Client: Which surface of the target, a bacterial SnoaL-like domain-containing protein, does this nanobody cover?

The target sequence: MNTLEIANKLVALCKEGKFDEARVLYAPEAVSVEAGGPPGQSREAVGLAAIQAKGEWWTANHEVHSWQVAGPWPHDDRFIVGFKFDVTMKPTKQRFTMEEMALYTVKDGKIVREEFFYSMGQ

The starting binder: EVQLVESGGGLVQPGGSLRLSCAASGFTFSKYNMSWVRQAPGKGLEWIGRIDTDGDTLYNPSLKSLVTISRDNSKNTLYLQMNSLRAEDTATYYCARMPGEDSTVQGGFKGFFFYWGQGTTVTVSS

Predicted structure:
């Protein structure tokens, strides 16, 4: 699959709420990079196992009420997707809308990198 | 810029007490809910509790008897009082600004969607 075909399939799966299933598009060595987090923790998850573990932690700690997926916006070997979630953070019981943009890099027909962009609010 | 600076960490004996402080700047402190979070060596993040803008608290049930969170909006300072400390309370303790009640926040998968302080280390040992 070329970059646009991968991007369209990712967006379609995410729109259906099949976020775990979308990982079939990832290379085993894929890297996930977060924009934020506590000091002293790596912002990278290296490899599919680490990416899956990150997703499992997130799902265990949040209740998703609804989601929106925007895009894709492709260019060369990369594409951007926008995500918007209506979530409750389970430990604090606080509900909010979460937004982020993700930049995906494709190599040899697989996603090799996802990089998230967000601010922590003002 | 938003800054959160924790202090008051250090070495304490089992059974002891410690009060941590968090100095806030770069935002209107009184308008934000605040949290304390800790991370023991080799463990994941553990949320301790939060205090809202009205002073009401909510605690992690497993820590509720050990901790008290307070704030002084005139000093832009958040506090964590810890009592009857045990070896398992050894951790880096973070002050964190929570998202606003009606705000859209931007965040990812690895942590809570907070602005984080630098952390202060508490070691509980004989």
């Amino acid at each position: 699959m070329n970059t646009l075909e991968i991007a369209n399939k990712l967006v379609a799966l995410c729109k259906e709420g099949k976020f775990d299933e979308a990982r079939v598009l990832y290379a085993p060595e894929a890297v996930s990079v977060e924009a934020g987090g506590p000091p002293g923790q790596s912002r990278e998850a290296v490899g599919l196992a680490a990416i899956q573990a990150k997703g499992e932690w997130w799902t265990a700690n949040h209740e998703v009420h609804s989601w929106q997926v925007a895009g894709p916006w492709p260019h060369d070997d990369r594409f951007i997707v926008g995500f918007k979630f209506d979530v409750t953070m389970k430990p604090t019981k606080q509900r909010f809308t979460m937004e982020e943009m993700a930049l995906y890099t494709v190599k040899d027909g697989k996603i090799v990198r996802e990089e998230f962009f967000y601010s922590m609010g003002q | 810029e938003v800054q959160l600076v924790e202090s008051g960490g250090g070495l304490v004996q089992p059974g002891g007490s410690l009060r941590l402080s968090c100095a806030a700047s770069g935002f209107t402190f009184s308008k934000y809910n605040m949290s304390w979070v800790r991370q023991a060596p080799g463990k994941g993040l553990e949320w301790i509790g939060r205090i809202d803008t009205d002073g009401d608290t909510l605690y992690n049930p497993s820590l509720k008897s050990l901790v008290t969170i307070s704030r002084d909006n005139s000093k832009n300072t958040l506090y964590l009082q810890m009592n009857s400390l045990r070896a398992e309370d050894t951790a880096t303790y973070y002050c964190a600004r929570m998202p606003g009640e009606d705000s859209t926040v931007q965040g990812g998968f690895k942590g809570f969607f907070f602005y984080w302080g630098q952390g202060t280390t508490v070691t509980v040992s004989s």

Consultant: It covers the target strand around Q94 to E100, helical residues including W57 and W58, the loop around P38, and the tail ending at Q122, mostly using CDR3. All structures and binding outcomes here are computed predictions, not assay measurements.

Client: Each mutant is compared with the parent, the best binder so far. Binder R97 hydrogen-bonds to the target's G121 backbone. What would you expect R97F to do to binding?

Consultant: Probably weaken it. No reliable pose emerges, but phenylalanine's side chain cannot supply that bond, which may explain the loss.

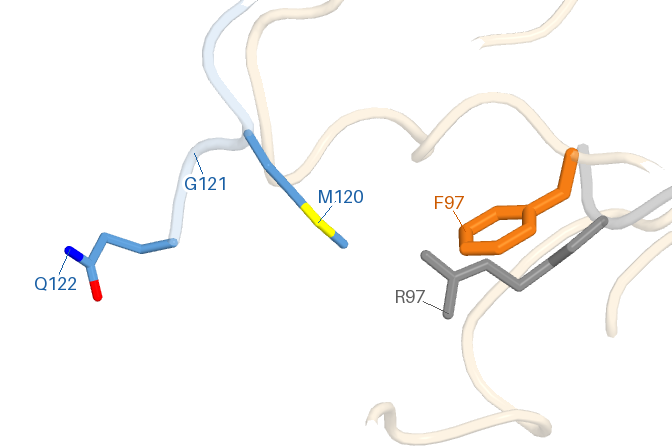
R97F beside target M120, G121 and Q122, with the old side chain gray, the new one orange and target residues blue. In every panel, a dashed line is a polar contact in that particular model; some don't hold up in repeat predictions, and the text doesn't count them.

Client: Binder T104 contacts target T97 and E99, G107 grazes M98 to E100, and F113 nestles among W58, H62, M89, F96 and M98. Which way does affinity move with T104Y, G107N and F113M together?

Consultant: Downward, by prediction. The binder's placement is uncertain, and no single mutation can be blamed.

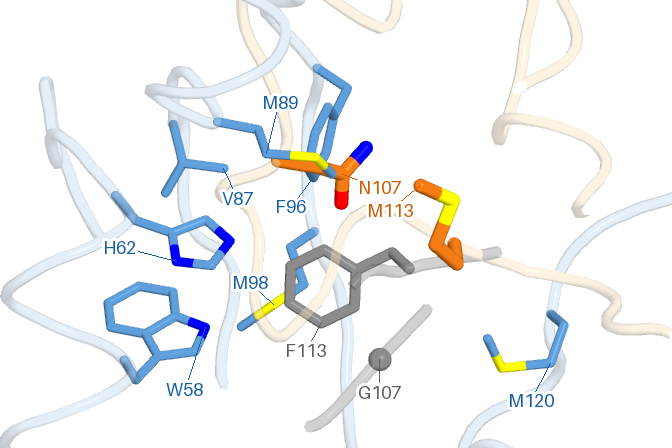
F113M and G107N overlaid on the parent's pose, near target W58, F96 and M98.

Client: Binder G100 just brushes target Q94. Is it true that G100S would leave binding unaffected?

Consultant: No, predicted binding rises, and this mutant becomes the parent. Serine only skims target Q94 and F96, but binder P99 now meets F96, E101 meets Q94, and S103 bonds backbone to backbone with T97. Replacing a flexible glycine may steady the loop.

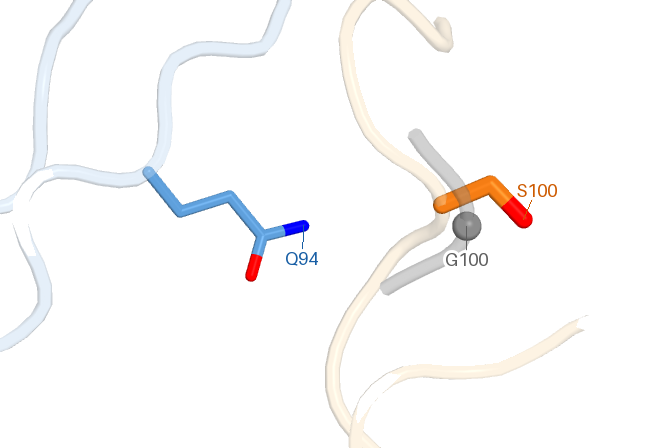
G100S beside target Q94.

Client: Binder Q106 rests against target Y118 and hydrogen-bonds to S119. Does Q106N disrupt association?

Consultant: Yes, it is predicted to. The geometry is unresolved, but asparagine, one carbon shorter, may not reach S119.

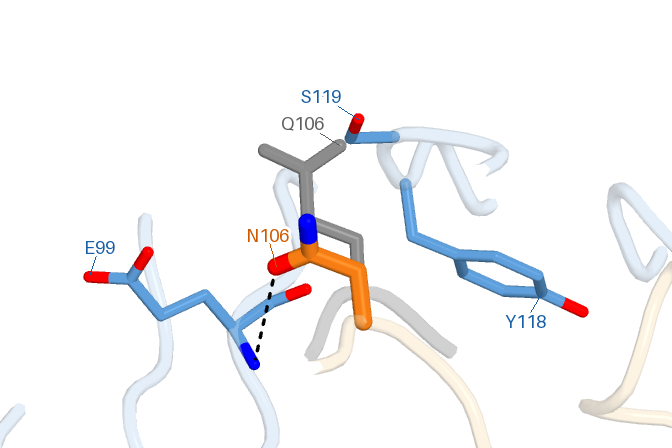
Q106N with target E99, Y118 and S119.

Client: Binder V105 touches target F96 and M98 and pairs its backbone with T97 and E99. Would V105H be affinity-maturing?

Consultant: No, predicted affinity stays about flat, so the parent stays. Histidine's backbone bonds to target E99 and S119, and binder Q106 and G107 gain backbone bonds while S103 loses its own. The loop seems to trade one pairing for a comparable one.

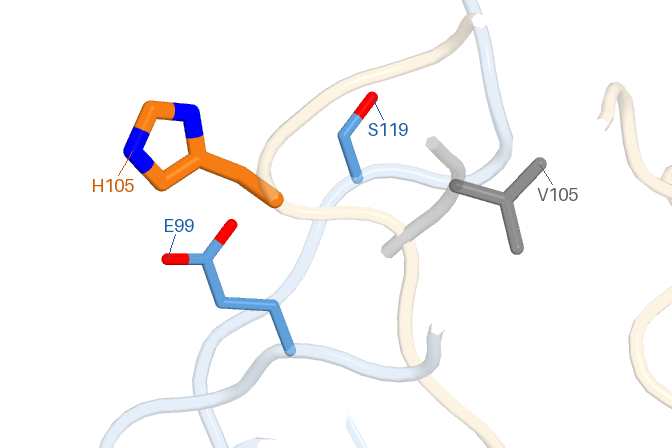
V105H near target E99 and S119, with the parent overlaid on the new pose.

Client: Binder S103 pairs with target T97, G108 lightly contacts a patch including W58 and E100, and G111 grazes W57. What should S103I, G108R and G111A do to binding?

Consultant: Probably weaken it greatly. No dependable pose results; added bulk may crowd the loop, though the individual effects cannot be separated.

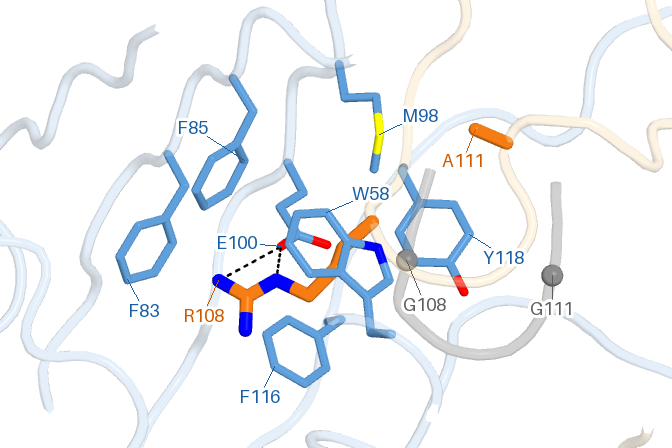
G108R and G111A with target W58, F85, E100 and Y118.

Client: Which way does affinity move with S103M alone, given that serine's backbone bond to target T97?

Consultant: The prediction is downward, with no clear placement. Methionine retains the backbone groups, so that contact alone doesn't explain it.

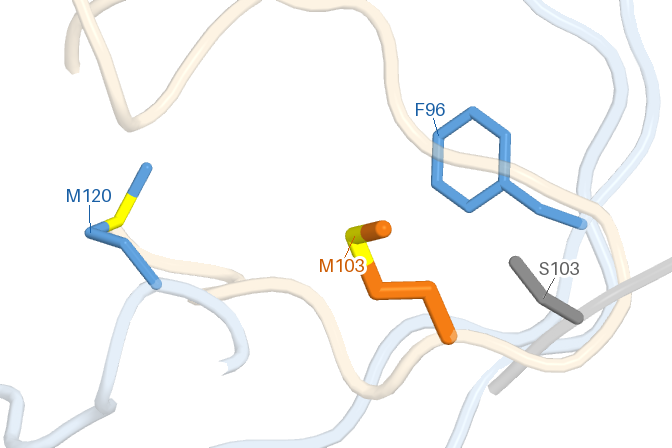
S103M overlaid on the parent's pose, near target F96 and M120.

Client: Binder D102 pairs its backbone with target R95. Would D102W leave binding unaffected?

Consultant: No, predicted binding drops sharply. The pose is uncertain, but a bulky indole might prevent the loop from lying along the target strand.

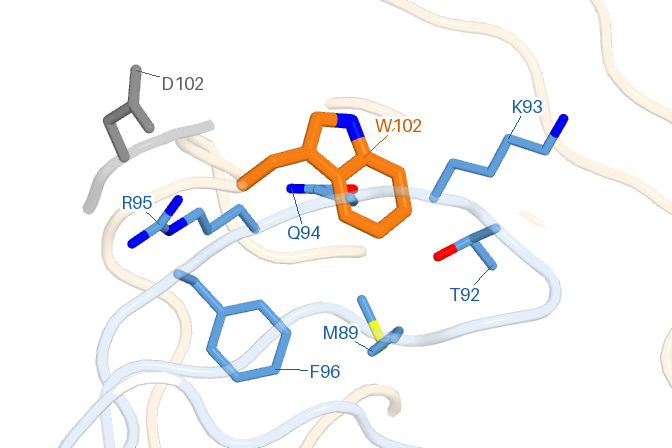
D102W overlaid on the parent's pose, near target Q94, R95 and F96.

Client: Binder G111 makes only glancing contact with target W57. Does G111Y disrupt association?

Consultant: No, modelled association improves, and G111Y joins G100S in the parent. Tyrosine lies against target E34, G36, G37, P38 and Q41 and hydrogen-bonds to the S42 backbone, apparently filling space glycine leaves empty.

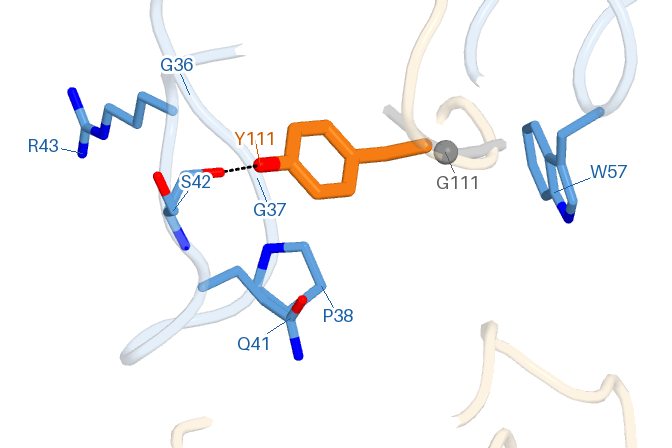
G111Y with target G37, P38, Q41, S42 and W57.

Client: With binder Y111 against that target loop, would Y111I be affinity-maturing?

Consultant: No, it severely erodes predicted affinity and leaves no trustworthy pose. Branched isoleucine lacks the flat ring and hydroxyl that probably suit this surface.

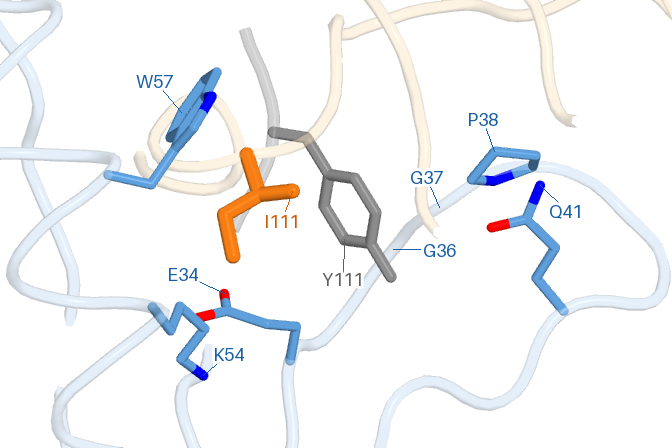
Y111I with target E34, G37, P38 and Q41.

Client: Binder F113 occupies the target's hydrophobic patch around F96, F114 touches M89, and Y115 touches M120 and G121. What do you expect from F113L, F114Y and Y115H?

Consultant: Probably weaker binding. Poorer aromatic packing is plausible, but the arrangement is unclear, as is each mutation's share.

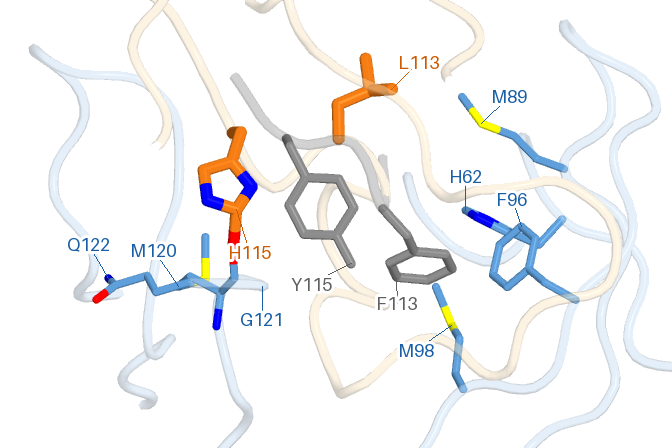
F113L and Y115H with target M89, F96, M120 and G121.

Client: Binder F113 contacts target W58, H62, M89, F96 and M98. Where does affinity go with F113Y alone?

Consultant: Downward, as computed. Tyrosine keeps only M89 and F96, and binder F112 loses target P91. Its hydroxyl probably fits poorly in these largely nonpolar surroundings.

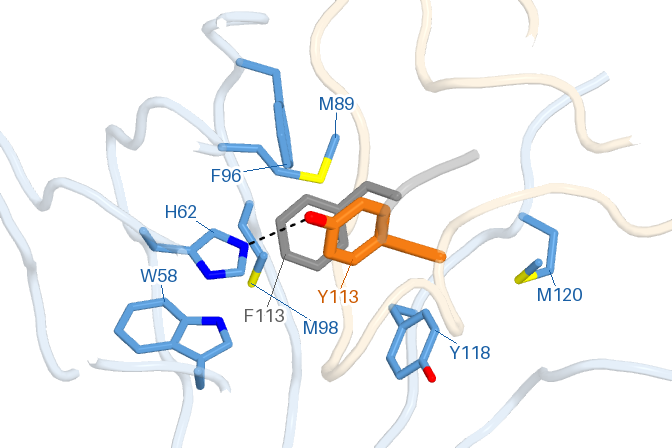
F113Y among target W58, H62, M89, F96 and M98.

Client: Binder N33, in CDR1, scarcely reaches target Q94. Is it true that N33T would leave binding unaffected?

Consultant: No, binding is expected to drop. Threonine holds no consistent target contact, and binder F109 loses target M98 and E100, suggesting an indirect effect on CDR3.

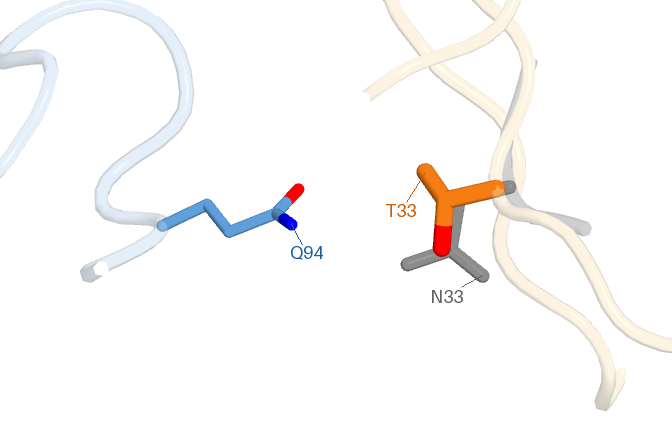
N33T beside target Q94.

Client: Binder G107 skims target M98, E99, E100 and Y118. Does G107Y disrupt association?

Consultant: Yes, badly, in the prediction. No convincing pose emerges; a ring probably cannot fit here unless the loop rearranges.

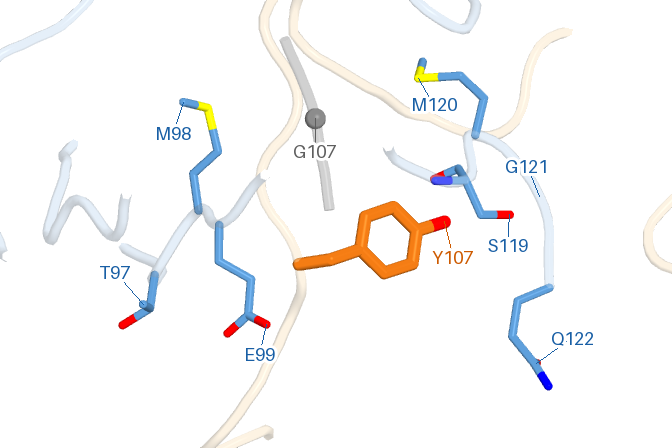
G107Y overlaid on the parent's pose, near target M98, E99 and S119.

Client: Beside that glycine, binder Q106 contacts target Y118 and S119, while K110 touches E34 and K54 and bonds to the S42 backbone. Would Q106R, G107F and K110Q mature affinity?

Consultant: No, together they erode predicted affinity. R106 forms a salt bridge with target E99, F107 meets F96 and M98, and Q110 loses the S42 bond. Binder E101, T104 and F109 also shed contacts, so accommodating the set may cost more than it gains.

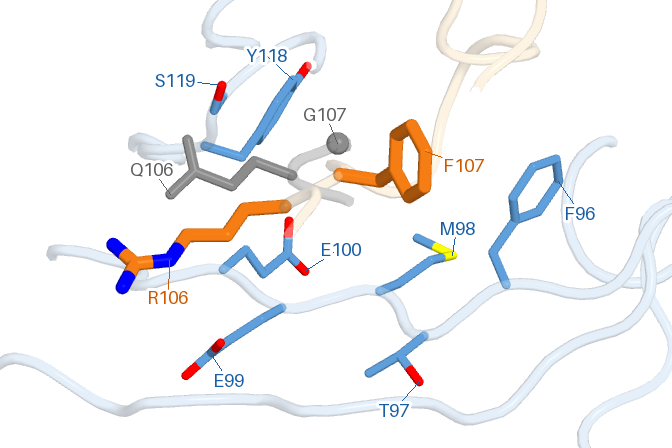
Q106R and G107F with target F96, M98, E99 and Y118.

Client: What would K110G do to binding, given lysine's contacts with target E34, K54 and S42?

Consultant: Probably nothing much, and the parent stays. Glycine merely brushes the target, while binder Y94 gains contacts with target P39 and G40. Lysine's contribution seems modest or replaceable.

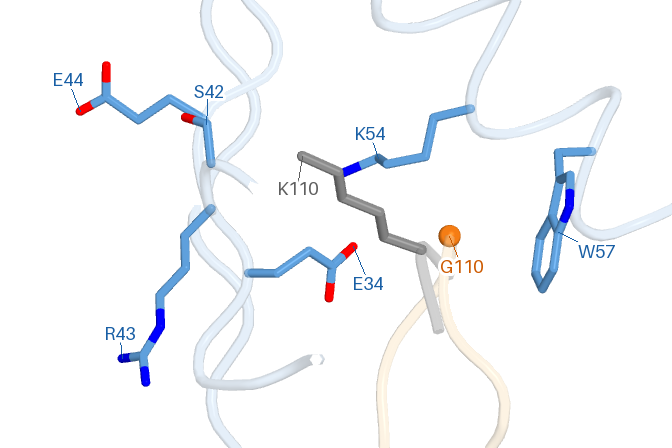
K110G with target E34, S42 and K54.

Client: Binder M98 touches target T92 and Q94, S100 grazes Q94 and F96, and F109 sits against target W58, F85, M98, E100 and F116. Which way does affinity move with M98L, S100M and F109R?

Consultant: Steeply upward, by prediction, making this the parent. L98 keeps the same partners, and M100 touches only lightly. R109 retains the aromatic neighbors and adds a salt bridge to target E100, while binder N33 and E101 gain hydrogen bonds to target Q94 and R95, respectively. Pairing the acid while preserving packing could explain the gain, but none of these mutations is assessed alone.

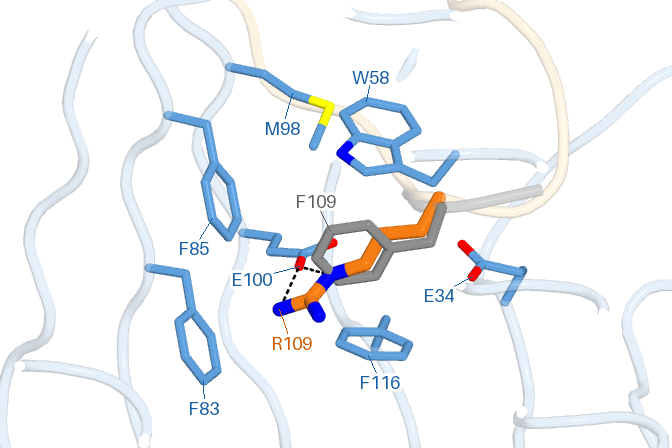
F109R with target W58, F85, E100 and F116.

Client: Which design is best overall?

Consultant: The one carrying M98L, G100M, F109R and G111Y relative to the start: EVQLVESGGGLVQPGGSLRLSCAASGFTFSKYNMSWVRQAPGKGLEWIGRIDTDGDTLYNPSLKSLVTISRDNSKNTLYLQMNSLRAEDTATYYCARLPMEDSTVQGGRKYFFFYWGQGTTVTVSS

It is predicted to bind far better than the starting binder, with moderate confidence in its interface.

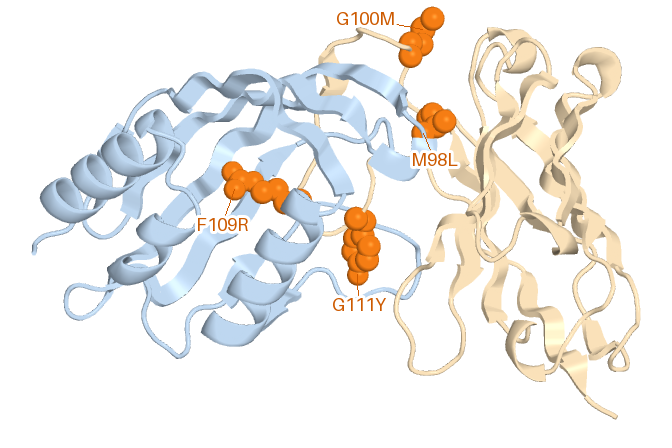
The final complex, with the target pale blue, the binder pale orange and side chains differing from the start as orange spheres.

Client: What does this target want from a binder?

Consultant: The predictions favor a CDR3 whose backbone pairs with target R95, T97 and E99, with compact residues at binder 102, 103 and 107 and glutamine at 106 reaching target S119. They favor tyrosine at binder 111 against the target's P38 loop, phenylalanine at 113 by target F96, and keeping binder N33 and R97. Arginine at 109, facing target E100, is favored in combination with binder L98 and M100.

The binder appears to tolerate histidine at 105 and glycine at 110. The predictions discourage bulky replacements at 102, 103 and 107, a shorter side chain at 106, isoleucine at 111 and an added hydroxyl at 113.